# Minibinder substitutions against an Ig-like domain-containing protein

The target was an Ig-like domain-containing protein from Euteleosteomorpha.

Target sequence: MGRLTDGVTISPDQDQLTGTEGKSVTMKCNYQTDYRDLWLYWYKHDFDLQAPQFILWKGGKDQTGEHIPDKRYESRTTDTSTELIIRELTLADTALYYCAVDTQ

Starting binder sequence: MSEYEKFKKMLVERAEKGKVFIANQGLLGLGKPALPFFIILTKDGVEVKAKDSEEAKEIGEKVAEEFRKIMEEVKKER

In silico complex, binder last:
Amino acid sequence: MGRLTDGVTISPDQDQLTGTEGKSVTMKCNYQTDYRDLWLYWYKHDFDLQAPQFILWKGGKDQTGEHIPDKRYESRTTDTSTELIIRELTLADTALYYCAVDTQ
Amino acid sequence: MSEYEKFKKMLVERAEKGKVFIANQGLLGLGKPALPFFIILTKDGVEVKAKDSEEAKEIGEKVAEEFRKIMEEVKKER
């Protein structure tokens, strides 16, 4: 995937997501930017939801800290990637998932 | 304030101070591929970039419209 704007790219690592009820799934986004003050976010959108739902944020590169309210979610972030891990999958986890980077 | 209300305000704040770049990961549980669309939130609104797929354009615009509703809602409350 080419540059989006302002020298920032973000894209999914895989083109397909499947999981097994009761197991974990890991989804990963690759990103690239020259910015150092980064925050990485994960959101989801159920099929009939009116609005996307927040999952977590986590600092990237020069930022530290995280906010992951639901303990079934975990995240790992490197200088070039961010992962969302969902443990103990259920059918209710079926949703469209998004990764985001913001540059401040 | 609920988590959803906090999310909405945070999202608008970040979009107004910089840019938020959003990529979709696909539909978990259905095995469908991620669609090649991206959403960019800025102080000027919501932009969709979709590549080589009418489905990506259609879904991307529907998702973008939900983000636009959020931005308008938060701005009205200020």

All structures and effects on binding were computed rather than measured, and may not hold in an experiment.

## The binder's first strand and first helix

Round 1 made Q25F in the binder's first strand. The starting design could not be placed reliably on the target, so Q25 had no assignable partners. The predicted affinity conferred by Q25F roughly equalled that of the parent sequence. F25 lay against target P12, M27, C29, W42 and Y97, and formed a backbone hydrogen bond with Y97. These contacts looked suitable for an aromatic ring and did not explain the lack of gain. Q25 was retained.

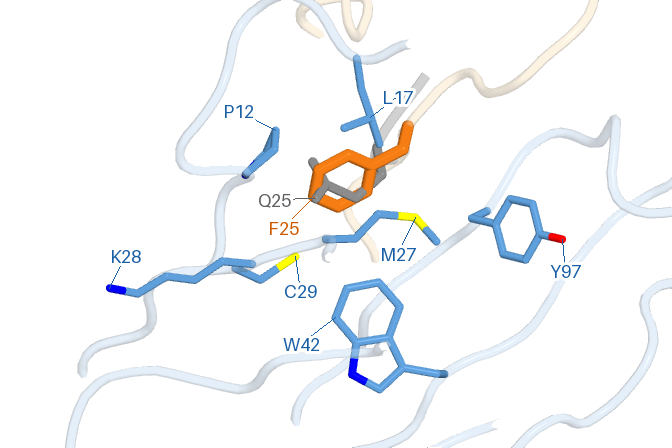
Q25F near target P12, M27, W42 and Y97, with the old side chain in gray, the new one in orange and the target's residues in blue. In every panel, a dashed line is a polar contact in that particular model; the text follows the consensus of the predictions, so the two can differ.

Round 2 tried R14I+G31S, in the binder's first helix and a loop, again with no known contacts for the old residues. With the pair introduced, the computed verdict for binding was impairment. The variant also lacked a dependable placement, so contacts offered no explanation, and neither substitution could be blamed alone. Both were dropped.

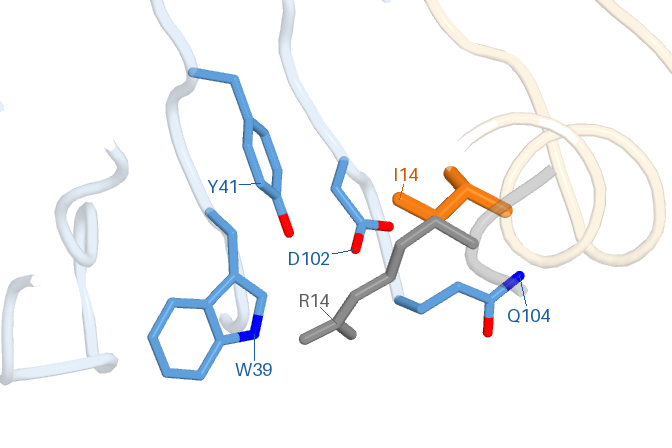
R14I with target W39, Y41, D102 and Q104.

Round 3 made L11F in the binder's first helix, where the leucine's partners were likewise undefined. Per the calculation, L11F appeared to boost binding. The binder now had a defined position, with F11 resting on target Y41 and Y43. A phenyl ring probably covered these neighboring strand tyrosines better than the smaller leucine could. The variant became the parent sequence.

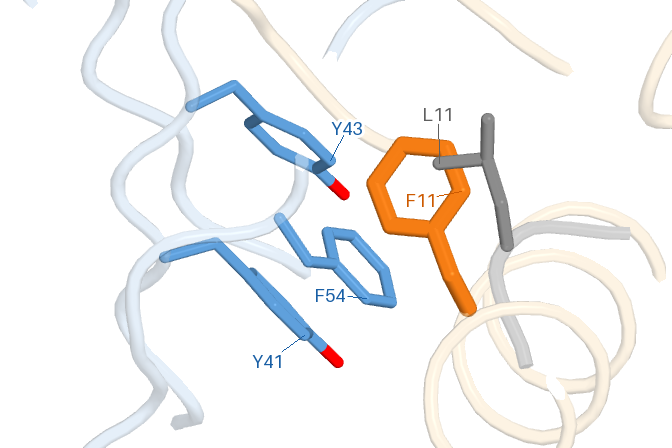
L11F with target Y41, Y43 and F54.

## The binder's sheet and second helix

Round 4 combined K49E+I59L. Binder K49, in the third strand, had no consistent partner, while I59, in the second helix, leaned on target L49. According to the prediction, the pair made the binder better at holding the target. E49 just grazed target R3, and L59 brushed target L49 and L96. Replacing a positive charge with a negative one near an arginine may have helped, but the contacts were faint and neither substitution was tested alone. Both were carried forward.

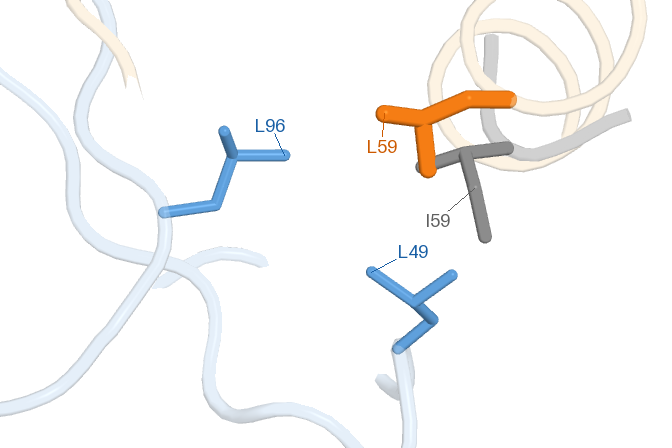
I59L with target L49 and L96.

Round 5 put I40W into the binder's second strand, where the isoleucine made only glancing contact with target R3 and T5. Frankly, the modelled I40W mutant looked like a long step backward. It had no trustworthy position on the target. The bulky indole may have crowded the target's N-terminal stretch or disturbed the binder's own fold. I40 stayed.

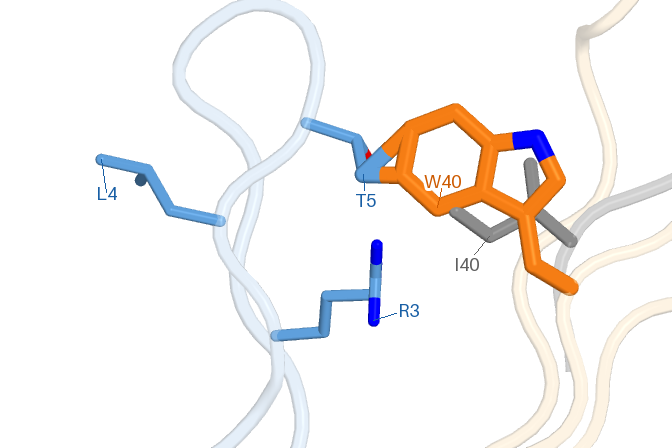
I40W with target R3, L4 and T5.

Round 6 made F21E in the binder's first strand. F21 had touched target T5, V8 and T103, with a backbone hydrogen bond to V101. The predicted affinity conferred by F21E far exceeded that of the parent sequence. E21 kept that bond and the V8 contact. Elsewhere, binder R14 gained a hydrogen bond to the backbone of target D37, binder F38 met target S11, and binder F67 met target Y98.

Since position 21 itself touched less than before, the benefit probably came from how the whole binder settled. A flexible, polar side chain may have allowed a fit that the rigid ring had hindered. F21E joined the parent sequence.

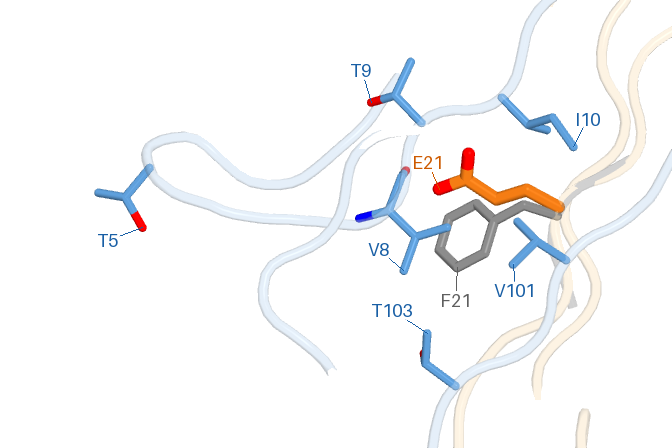
F21E with target T5, V8, V101 and T103.

## The helices facing the target's tyrosines

Round 7 tested F67V in the binder's second helix, where the ring sat against target Y43, P52 and Y98. With valine introduced, the predicted verdict for binding was severe impairment. No reliable complex emerged. Valine was probably too short to span the two tyrosines and the proline, and its branching next to the backbone generally suits helices poorly. F67 was kept.

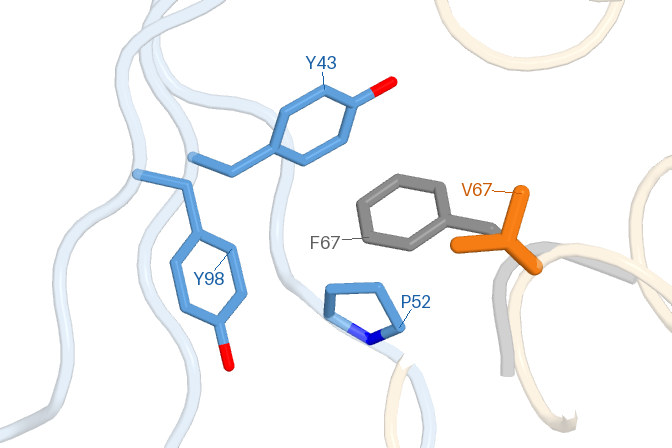
F67V laid onto the parent's pose, with target Y43, P52 and Y98.

Round 8 made F11E, replacing the binder ring that rested on target Y41 and Y43. Per the calculation, F11E appeared to compromise binding badly, and the binder lost its defined position. Glutamate likely removed aromatic packing while bringing in a charge that was costly to bury. This agreed with the earlier preference for phenylalanine over leucine, and F11 stayed.

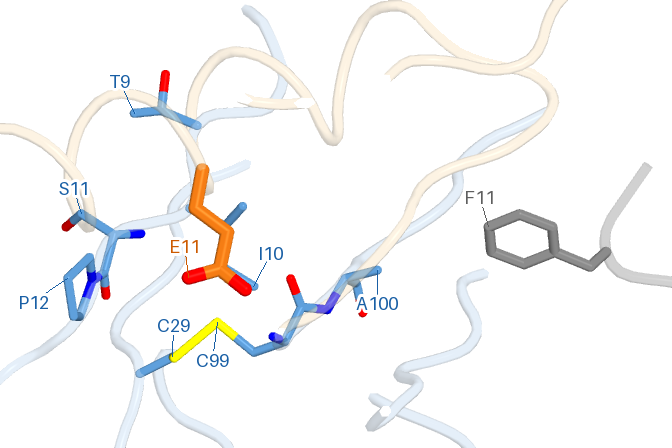
F11E laid onto the parent's pose, with target I10, S11, P12, C99 and A100.

Round 9 returned to the binder ring beside target Y43, P52 and Y98 with F67L. According to the prediction, F67L made the binder far worse at holding the target. Its placement was too uncertain to read contacts from. Leucine is hydrophobic and comfortable in helices, so the common problem with valine was probably the loss of a broad, flat ring. The parent sequence was unchanged.

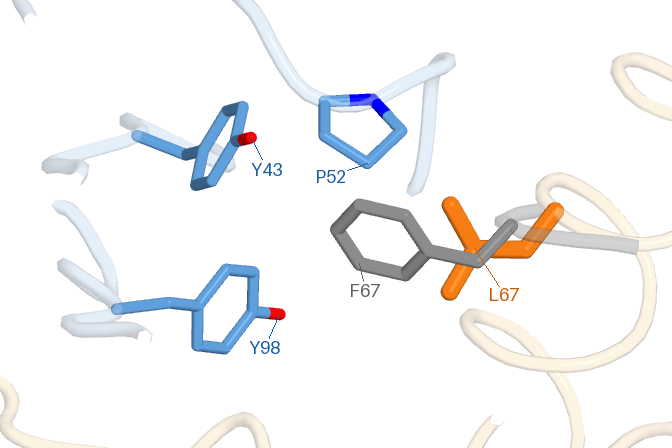
F67L with target Y43, P52 and Y98.

## The pairing strand and its neighbors

Round 10 made V20M in the binder's first strand, where valine lay against target D102. In the model, the V20M mutant looked like a major step backward. It found no dependable binding position. Binder residue 20 sat in the stretch that paired with the target's backbone, and a longer, more flexible side chain may have weakened or crowded that strand. V20 was retained.

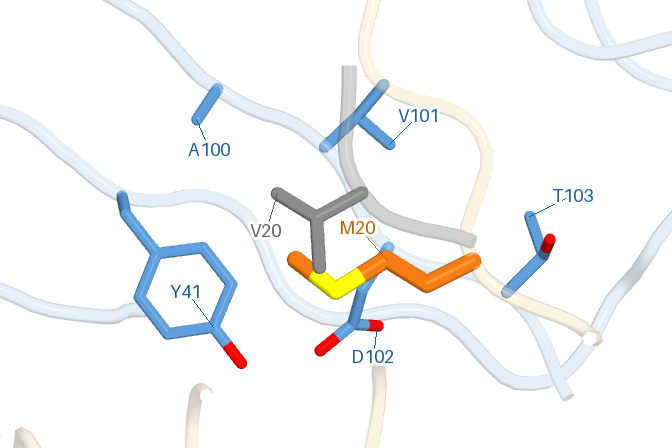
V20M laid onto the parent's pose, with target Y41, A100 and D102.

Round 11 placed G26P in the loop after that strand. The glycine had only skimmed target L17, A95 and Y97. The computed affinity conferred by G26P exceeded that of the parent sequence. P26 nestled against target D15, Q16 and L17, although binder F7 lost contact with target P69 and binder A34 lost its backbone hydrogen bond to target D15. Proline probably outweighed those losses by adding packing surface and stiffening the loop. G26P was carried forward.

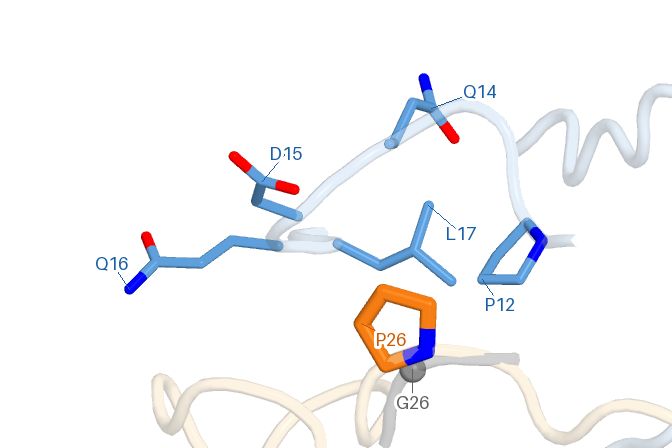
G26P with target D15, Q16 and L17.

Round 12 combined F11W+K19S. Binder F11 rested on target Y41 and Y43, while binder K19 touched target V8 and shared a backbone hydrogen bond with T103. With both introduced, the modelled verdict for binding was heavy impairment, and no convincing complex remained. Tryptophan may have been too large for the tyrosine site, or serine too short to reach target V8. The two effects could not be separated, and neither substitution was kept.

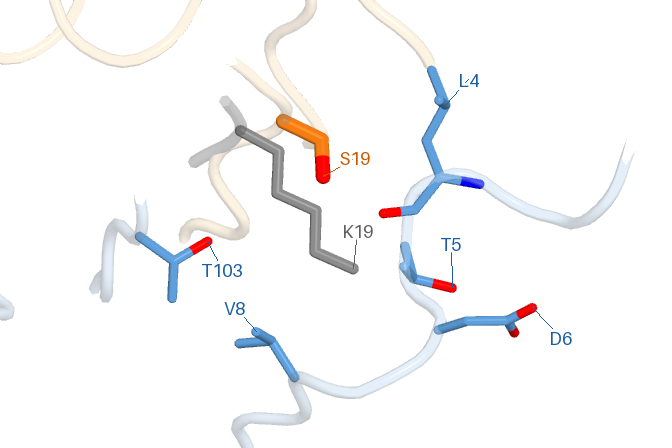
K19S laid onto the parent's pose, with target D6, V8 and T103.

## The flanks of the interface

Round 13 made E3M near the start of the binder's first helix. The glutamate had lain against target H67 and formed a hydrogen bond with it. Per the prediction, E3M appeared to compromise binding severely, leaving the binder's position unresolved. Methionine has a similar reach but no carboxylate, which suggested that the polar interaction with histidine mattered. E3 stayed.

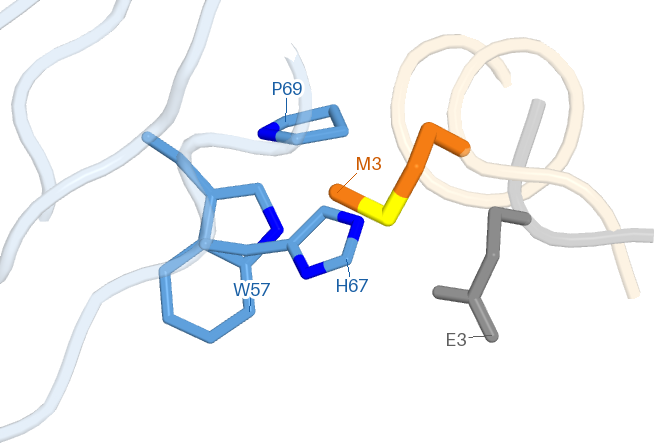
E3M laid onto the parent's pose, with target W57, H67 and P69.

Round 14 tried I70S in the binder's second helix, where isoleucine covered target P52. According to the model, I70S made the binder much worse at holding the target. The variant could not be placed with any certainty. A small, polar serine probably left the nonpolar proline ring uncovered and may also have weakened the helix. I70 was kept.

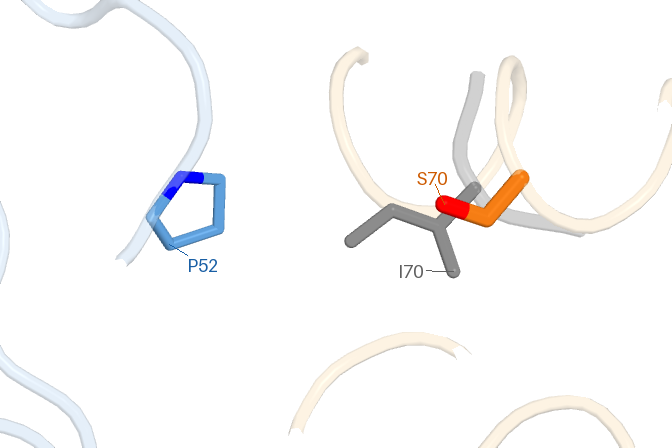
I70S laid onto the parent's pose, with target P52.

Round 15 made E49W in the binder's third strand, where the glutamate by then had no persistent target contact. Honestly, the computed E49W mutant looked like a large step backward. W49 nevertheless lay against target R3, and binder F37 gained contact with target Y98, so the contacts did not explain the loss. One possibility, consistent with round 4, was that this position favored a negative charge. E49 was retained.

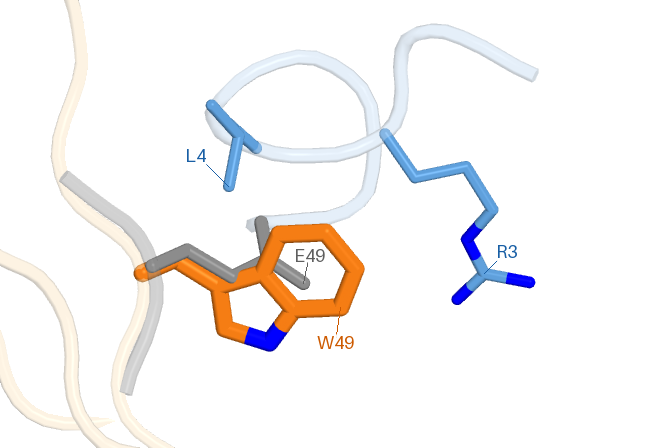
E49W with target R3 and L4.

Round 16 made F7T in the binder's first helix, where the ring pressed against target F54 and W57. The predicted affinity conferred by F7T trailed far behind that of the parent sequence. No reliable arrangement on the target remained. Threonine was probably too small and polar for this aromatic surface, and F7 stayed.

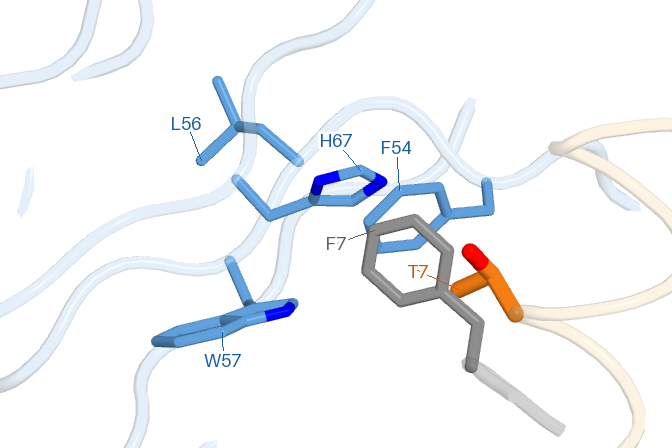
F7T with target F54, L56, W57 and H67.

## The whole interface

The highest-ranked variant carried L11F+F21E+G26P+K49E+I59L and was predicted to bind far better than the starting design.

Final binder sequence: MSEYEKFKKMFVERAEKGKVEIANQPLLGLGKPALPFFIILTKDGVEVEAKDSEEAKELGEKVAEEFRKIMEEVKKER

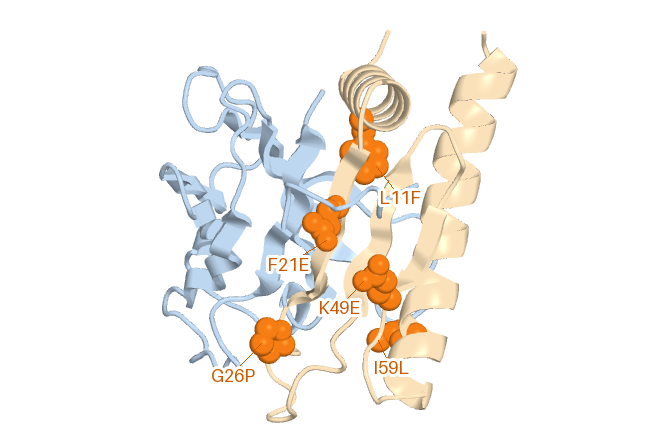
The final complex, with the target in pale blue, the binder in pale orange and the side chains that differ from the start as orange spheres.

The predictions favored a binder that paired a strand with the target's backbone. Binder K19, E21, A23 and Q25 formed backbone hydrogen bonds with target T103, V101, C99 and Y97, respectively. Along that binder strand, compact valine was strongly preferred to methionine at 20 and glutamate to phenylalanine at 21, while phenylalanine at 25 brought no gain in the starting design. Proline was favored over glycine at 26, against the target loop from D15 to L17.

The predictions also favored phenylalanines on the helices facing the target's aromatic surface: binder F7 on target F54 and W57, binder F11 on target Y41 and Y43, and binder F67 on target Y43, P52 and Y98. Beside these, they preferred a nonpolar binder I70 over target P52 and a hydrogen-bonding binder E3 at target H67. Binder R14 formed a salt bridge with target D102 in the final model, though it was never changed alone. Binder E49 and L59 were favored as a pair.

The changes to avoid, by these predictions, were smaller or polar replacements for the three helix phenylalanines, serine at binder position 70, methionine at 3, and tryptophan at 40 or 49. Extra contact was not enough by itself: binder W49 touched more of the target and fared far worse in the model, whereas E21 touched less and fared far better.